# Substitutions in a minibinder against KLTH0E02508p

The target is KLTH0E02508p, from Saccharomycetales.

Target sequence: MNVSATLNVLRLLQNPGLCIPQLTVGNFGQIPVPIGPSIKAVVLDKDNCFAYPHSNEVWPDYEACKGKTWVELKKAYPGASLLIVSNSAGSSDDKDLKQARLLEETTGVPVLRHKVKKPGCRDEILSYFSGKKITNDPSEIAVVGDRLFTDIMMANLMGSYGVWVRDGVKPSKNPIVHFEKLLFKWLTPGS

Starting binder: DDDDDDDDDEFLPELIKVADEALAFVKDGDNDDFEDFIKNGDAETLIVAFLVAAVLVRYRRRRR

The predicted pose of the binder on its target:
Amino acid sequence: MNVSATLNVLRLLQNPGLCIPQLTVGNFGQIPVPIGPSIKAVVLDKDNCFAYPHSNEVWPDYEACKGKTWVELKKAYPGASLLIVSNSAGSSDDKDLKQARLLEETTGVPVLRHKVKKPGCRDEILSYFSGKKITNDPSEIAVVGDRLFTDIMMANLMGSYGVWVRDGVKPSKNPIVHFEKLLFKWLTPGS
Amino acid sequence: DDDDDDDDDEFLPELIKVADEALAFVKDGDNDDFEDFIKNGDAETLIVAFLVAAVLVRYRRRRR
Repeated sequence: MNVSATLNVLRLLQNPGLCIPQLTVGNFGQIPVPIGPSIKAVVLDKDNCFAYPHSNEVWPDYEACKGKTWVELKKAYPGASLLIVSNSAGSSDDKDLKQARLLEETTGVPVLRHKVKKPGCRDEILSYFSGKKITNDPSEIAVVGDRLFTDIMMANLMGSYGVWVRDGVKPSKNPIVHFEKLLFKWLTPGS
Repeated sequence: DDDDDDDDDEFLPELIKVADEALAFVKDGDNDDFEDFIKNGDAETLIVAFLVAAVLVRYRRRRR
């Protein structure tokens, strides 16, 4: 159950712009690096963003074979300034934090341990970057993900820079993903 | 260049198509995407999202 996402979708009645990203790219490999001149920290979604769903490995097209986006991100945002935030690894669903540790070992990128699922883990993200002395300012944080109702809504609720990865590694059969794309098209005519 | 109202008219039929796809997806039920759909709470979020979309369509049509 993602109570955070379900309740926050109601906010679209008042402000439908909450699901609209600041930047849309076709896939992870098309992300400009650096993401922006004012960005000091980057939050990365995992599943169907930089990795095949349920994989801990960076998709080869983004690391070694056709593009260097993963390498460029780690270079531009070193150490604690690049952070994986997943609703599976490191979340309340991650028994004994085994998924988070394996993901950190595999990618070399820190994984946030958090109790509230996206979009509701905003305070945990801010506390992390502040505690690591990266930034106290949410407008200096970019959030990269494939889901409007979790990743992009979180970015907008935080006052951060949302980067929507429209097409993942795998075409999704999940109807909420299709719904998100339809809603985006309706709210942003001509895009 | 009378297209603005047409976008709303096209949205509702496409929304119905997504609802039909969602029902077919649930009836199939035997795949990793369905397990994730349930485990991630996407089913509950999607139900609320459909209700929100219906209300938003109604708000836009009332302003005509």

All structures and binding outcomes here are computational predictions, and none has been measured.

## Trial 1: Glu21→Gln + Phe25→Gln

Problem: In the binder's first helix, Glu21 hydrogen-bonds to target His178, and Phe25 lies against target Lys173, Asn174 and Pro175. True or false: these substitutions strengthen predicted binding.

Solution: False; it gets far weaker, and the starting binder remains the parent sequence, the best design so far. The variant cannot be placed reliably. Losing the aromatic ring, the charge or both may be responsible.

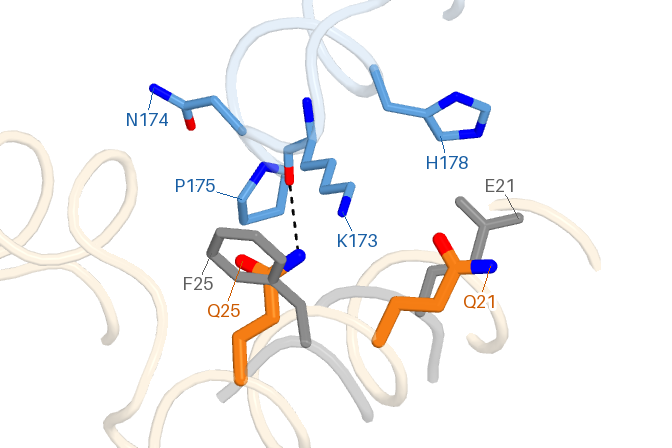
Phe25→Gln and Glu21→Gln beside target Lys173, Asn174, Pro175 and His178, with old side chains gray, new ones orange and target residues blue. These views use one predicted model apiece and draw its polar contacts as dashes; the discussion ignores those that don't recur across predictions.

## Trial 2: Glu44→Arg + Ala49→Val

Problem: In the third helix, Glu44 touches target Met1, and Ala49 meets target Phe149 and Phe179. Is this variant a predicted improvement or regression over the parent sequence?

Solution: A large regression. Arg44 adds target Thr6 and Val49 adds target Val9, but binder Thr45 loses its backbone hydrogen bond to Thr6. Branched valine may crowd the helix, though the charge reversal could also matter.

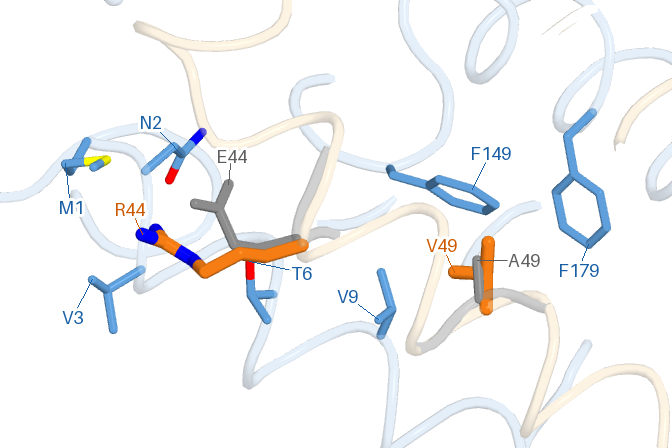
Ala49→Val and Glu44→Arg with target Met1, Thr6, Val9, Phe149 and Phe179.

## Trial 3: Asp33→Gln + Ala49→Leu + Val57→Tyr

Problem: Second-helix Asp33 forms a salt bridge with target Lys170 and hydrogen-bonds to the target's Lys173 backbone. Ala49 meets target Phe149 and Phe179, and Val57 meets target Trp186. Do these substitutions weaken predicted binding?

Solution: Yes, greatly. Gln33 keeps the hydrogen bond but loses the salt bridge, and Tyr57 only grazes Trp186. Leu49 adds target Val9 and Ile176, so extra contacts again accompany a setback, perhaps through crowding.

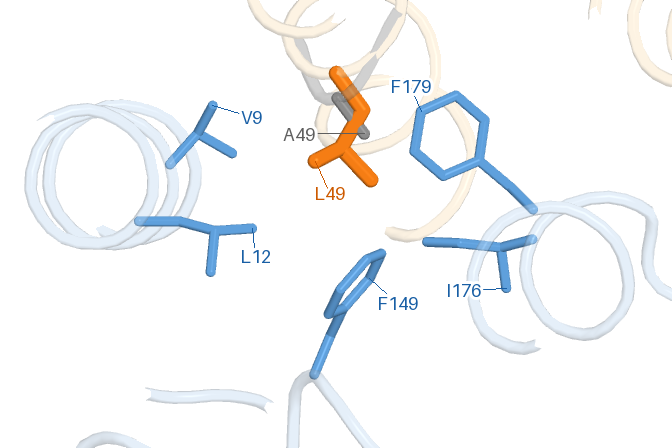
Ala49→Leu among target Val9, Leu12, Phe149, Ile176 and Phe179.

## Trial 4: Thr45→Ile + Tyr59→Met

Problem: Third-helix Thr45 touches target Ala5, Thr6 and Ile176 and hydrogen-bonds to Thr6. Tyr59 has no lasting target contact. True or false: this pair strengthens predicted binding.

Solution: True, and the variant becomes the parent sequence. Ile45 gives up the hydrogen bonding but also reaches target Phe149, while Met59 brushes target Leu13. Isoleucine probably suits these largely nonpolar surroundings better than threonine, although neither substitution is tested alone.

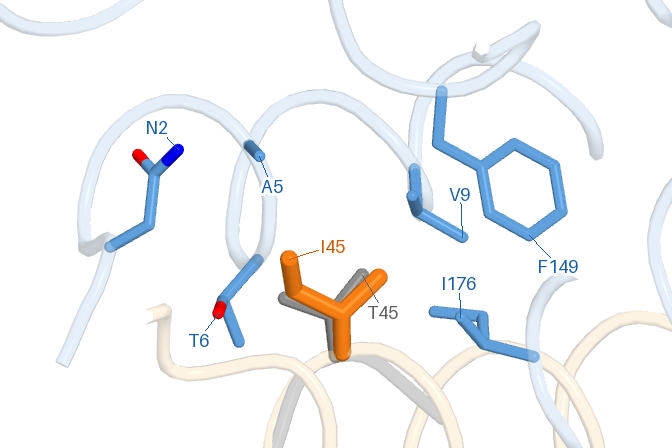
Thr45→Ile with target Ala5, Thr6, Val9, Phe149 and Ile176.

## Trial 5: Asp33→Lys + Leu56→Val

Problem: Asp33 engages target Lys170 and Lys173, while third-helix Leu56 spans target Leu13 and Trp186. Is the predicted result an improvement or a regression?

Solution: A large regression, so the parent sequence stays. No dependable bound arrangement emerges. Lys33 would plausibly be repelled by the target's lysines, and valine may be too short to span Leu13 and Trp186.

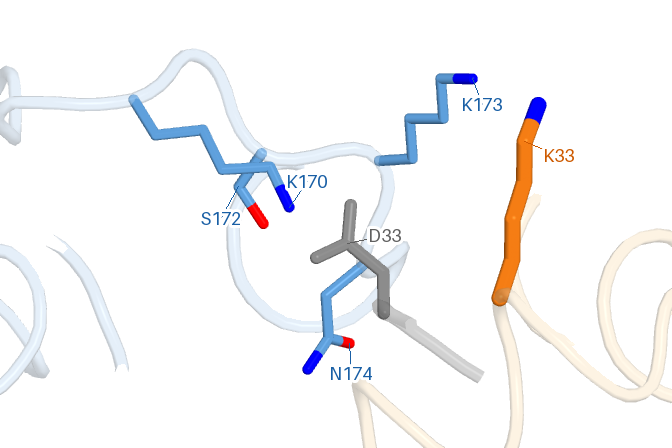
Asp33→Lys, laid onto the earlier design's pose, near target Lys170, Ser172, Lys173 and Asn174.

## Trial 6: Val18→Phe + Glu21→Pro

Problem: First-helix Val18 rests against target His178 and Phe179, and Glu21 hydrogen-bonds to His178. Is this variant expected to be a weaker binder?

Solution: Yes, much weaker. Phe18 extends to target Pro175 and Leu182, but Pro21 has no stable target contact, and binder Leu15 loses Leu182. Proline probably disturbs the helix as well as removing the hydrogen bond, obscuring the ring's own effect.

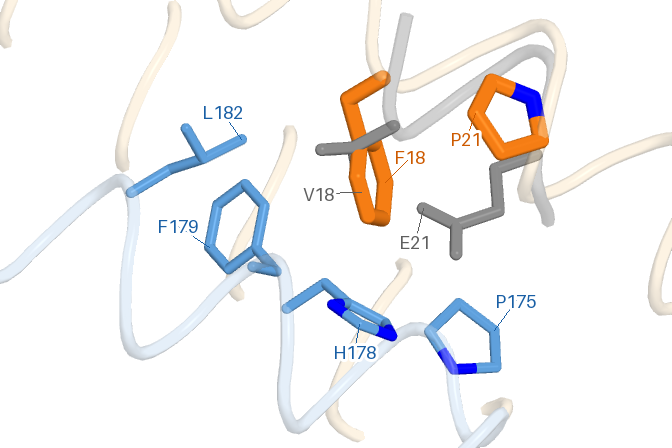
Val18→Phe and Glu21→Pro with target Pro175, His178, Phe179 and Leu182.

## Trial 7: Phe25→Val + Phe50→Arg

Problem: Phe25 covers target Lys173, Asn174 and Pro175, and third-helix Phe50 touches target Phe179. True or false: these substitutions strengthen predicted binding.

Solution: False; it falls sharply, and the modelled placement is uncertain. Valine probably covers too little of the target's loop, while arginine would bring a charge to a hydrophobic patch.

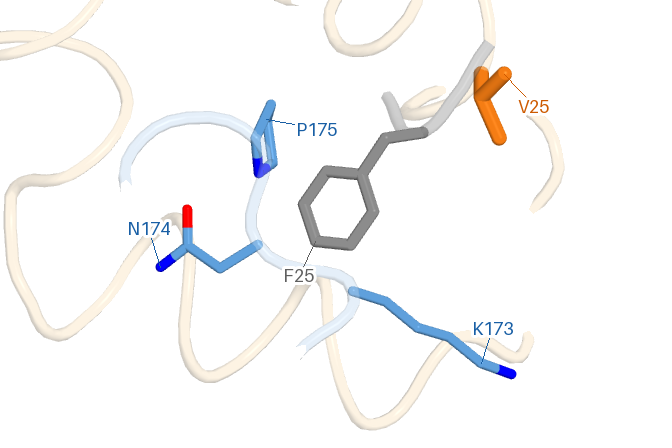
Phe25→Val, laid onto the earlier design's pose, beside target Lys173, Asn174 and Pro175.

## Trial 8: Phe25→Tyr + Asp33→Ser + Leu56→Ile

Problem: Phe25 touches target Lys173, Asn174 and Pro175, Asp33 engages target Lys170 and Lys173, and Leu56 meets target Leu13 and Trp186. Do predictions show an improvement or a regression?

Solution: A large regression. Tyr25 loses Asn174, Ser33 holds no lasting contact, and Ile56 loses Leu13. Every variant lacking the negative charge at position 33 fares badly, suggesting that it matters, though each carries other substitutions.

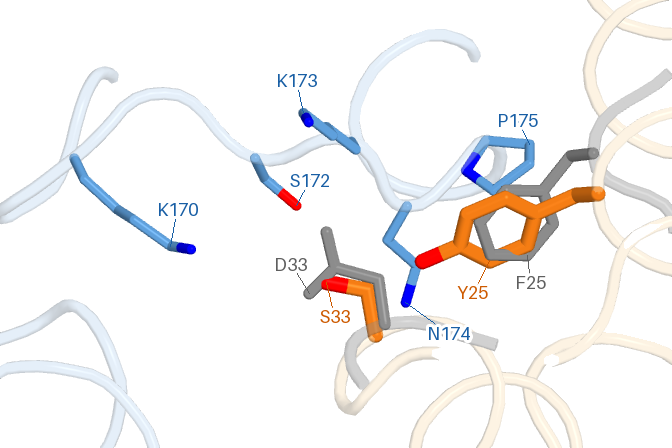
Phe25→Tyr and Asp33→Ser with target Lys170, Lys173, Asn174 and Pro175.

## Trial 9: Asp7→Ala + Leu15→Ile + Asp30→Glu

Problem: In the first helix, Asp7 skims target Trp186 and Pro189, and Leu15 touches target Phe179 and Leu182. Asp30, in a loop, has no regular target partner. Does predicted binding weaken?

Solution: It is about equivalent, and the parent sequence stays. Ile15 keeps both partners, Ala7 skims Trp186, and Glu30 remains unengaged. Isoleucine apparently supplies much the same nonpolar surface as leucine.

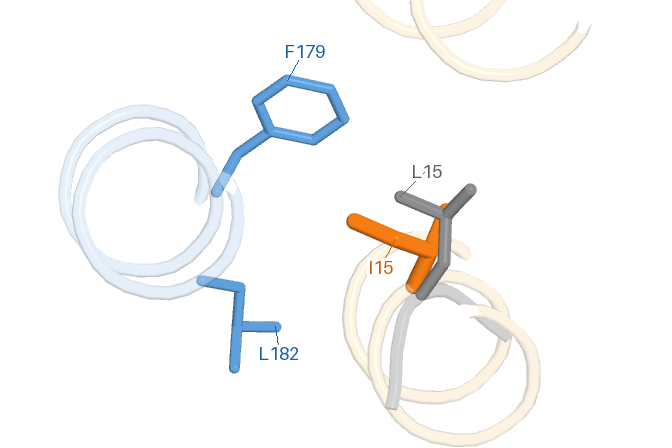
Leu15→Ile beside target Phe179 and Leu182.

## Trial 10: Glu21→Asn + Asp36→Thr + Val52→Ile

Problem: Glu21 hydrogen-bonds to target His178, and second-helix Asp36 to target His54. Third-helix Val52 sits among target Val9, Leu10 and Leu13. True or false: this combination strengthens predicted binding.

Solution: False; it gets weaker. Ile52 keeps its partners, but Asn21 and Thr36 only brush their histidines, and binder Asp33 loses its salt bridge and hydrogen bond. The loss of these polar links is the likeliest cause.

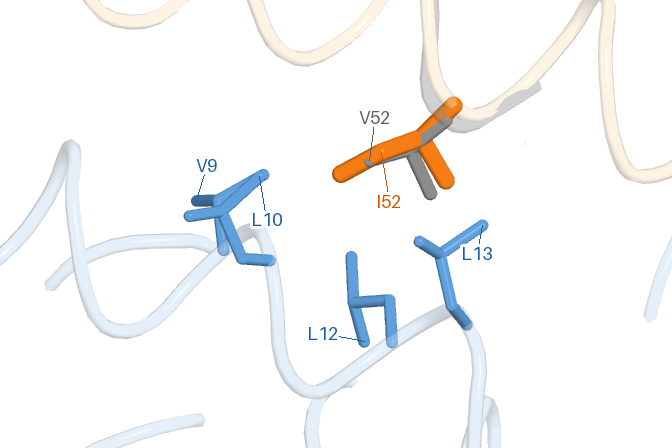
Val52→Ile with target Val9, Leu10, Leu12 and Leu13.

## Trial 11: Asp7→Ala + Glu35→Asp

Problem: Asp7 lightly touches target Trp186 and Pro189, and second-helix Glu35 has no consistent target contact. Is this a predicted improvement or regression?

Solution: Neither; it performs on par and is not kept. Ala7 still grazes Trp186, and Asp35 finds no partner. Both positions seem peripheral to the interface.

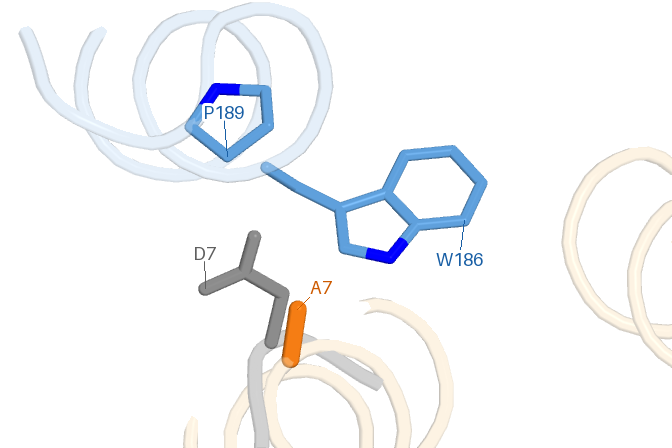
Asp7→Ala near target Trp186 and Pro189.

## Trial 12: Asp7→Ala + Pro13→Ala + Lys17→Glu

Problem: Asp7 skims target Trp186 and Pro189. Pro13 and Lys17, also in the first helix, make no lasting target contact. Is this variant expected to bind more weakly?

Solution: Not weaker; stronger, in fact, and it becomes the parent sequence. Ala7 still skims Trp186, and Ala13 and Glu17 remain unengaged. However, binder Glu10 and Glu14 gain salt bridges to target Lys185, and Val18 reaches target Pro175, while Leu15 loses target Leu182.

Earlier variants with Asp7→Ala are on par, which points toward the other substitutions. Removing proline may steady the helix, and replacing Lys17 may free nearby glutamates to face the target.

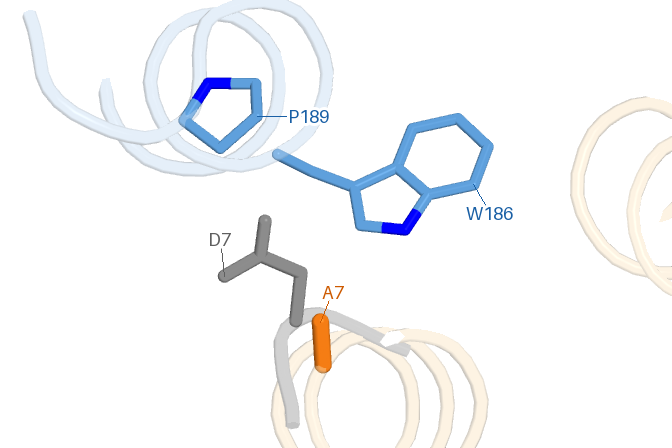
Asp7→Ala alongside target Trp186 and Pro189.

## Trial 13: Asp3→Glu + Leu15→Ile

Problem: Asp3, near the binder's N-terminus, has no regular target partner, and Leu15 now touches target Phe179. True or false: this pair strengthens predicted binding.

Solution: False; it is essentially unchanged, and the parent sequence stays. Glu3 remains unengaged and Ile15 retains Phe179, consistent with both substitutions preserving the original chemistry.

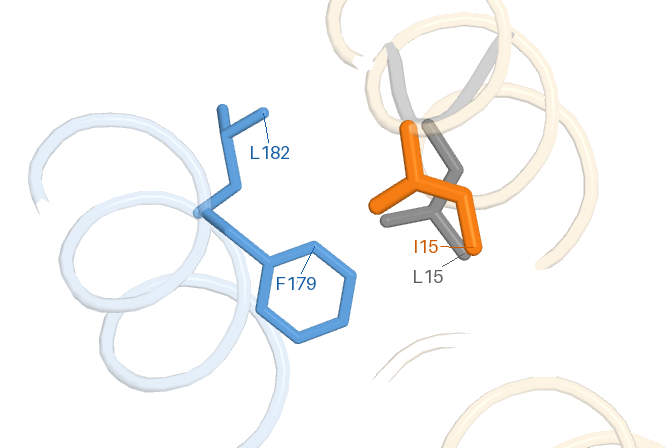
Leu15→Ile with target Phe179 and Leu182.

## Trial 14: Asp4→Glu + Phe50→Met

Problem: First-helix Asp4 makes no persistent target contact, while Phe50 lies against target Phe179. Is the predicted result an improvement or a regression?

Solution: Neither, so the parent sequence stays. Glu4 gains no partner, Met50 keeps Phe179, and binder Ala53 also meets that ring. Alongside the poor arginine variant, this suggests that position 50 needs nonpolar bulk, though not necessarily an aromatic ring.

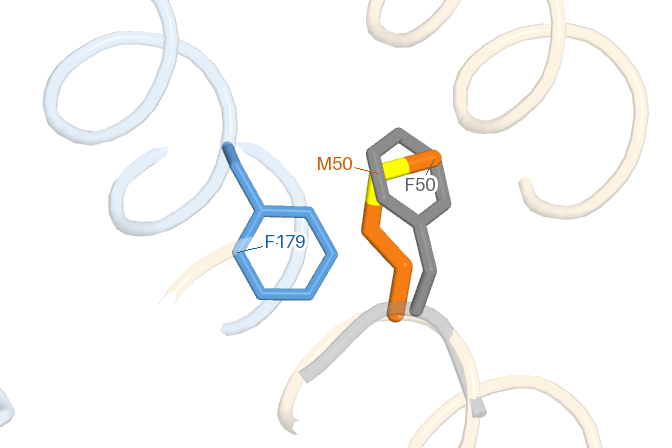
Phe50→Met beside target Phe179.

## Trial 15: Glu14→Gly + Leu15→Ile + Val55→Arg

Problem: Glu14 touches target Leu182 and forms a salt bridge with target Lys185. Leu15 meets target Phe179, and third-helix Val55 meets target Leu13. Does predicted binding weaken?

Solution: Not weaker, just about equivalent, and the variant is not kept. Ile15 and Arg55 retain their partners, the arginine perhaps through its nonpolar stem. Gly14 scarcely reaches Leu182 and loses the salt bridge, suggesting that this bridge is dispensable or its loss is offset.

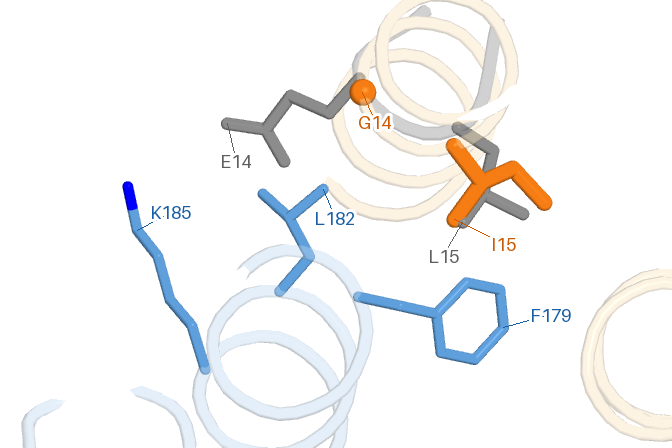
Leu15→Ile and Glu14→Gly with target Phe179, Leu182 and Lys185.

## The best design

The best design carries Thr45→Ile + Tyr59→Met from trial 4 and Asp7→Ala + Pro13→Ala + Lys17→Glu from trial 12. It is predicted to bind far better than the starting binder, with a confidently modelled interface.

Final binder: DDDDDDADDEFLAELIEVADEALAFVKDGDNDDFEDFIKNGDAEILIVAFLVAAVLVRMRRRRR

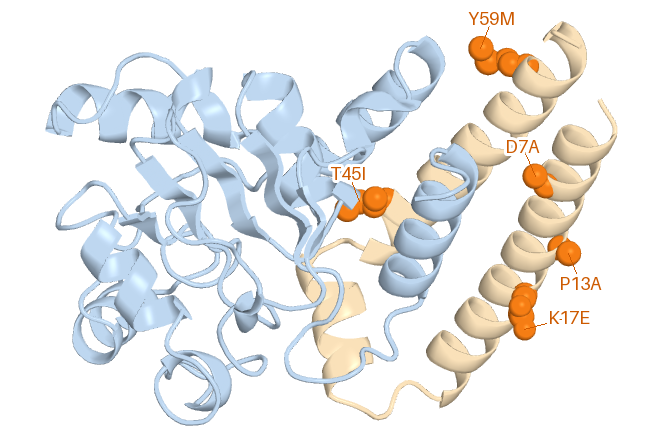
The whole final complex, with the target pale blue, the binder pale orange and side chains that differ from the start as orange spheres.

## What the target wants

The predictions favor nonpolar side chains along the binder's third helix: Ile45 against target Phe149 and Ile176, small Ala49 against target Phe149 and Phe179, phenylalanine or methionine at position 50, and Leu56 spanning target Leu13 and Trp186. In the first helix, they favor leucine or isoleucine at position 15 and Phe25 against target Pro175.

Around this core, they favor acidic binder residues: Asp33 for target Lys170, Glu21 for target His178 and Asp36 for target His54. Binder Phe11, Asp42 and Leu46 also sit in the interface but are untested.

The predictions argue against enlarging Ala49, replacing Phe25 or Leu56, removing those acidic groups, placing arginine at position 50, or putting proline within the first helix. Because every trial combines substitutions, each single-position preference remains an inference.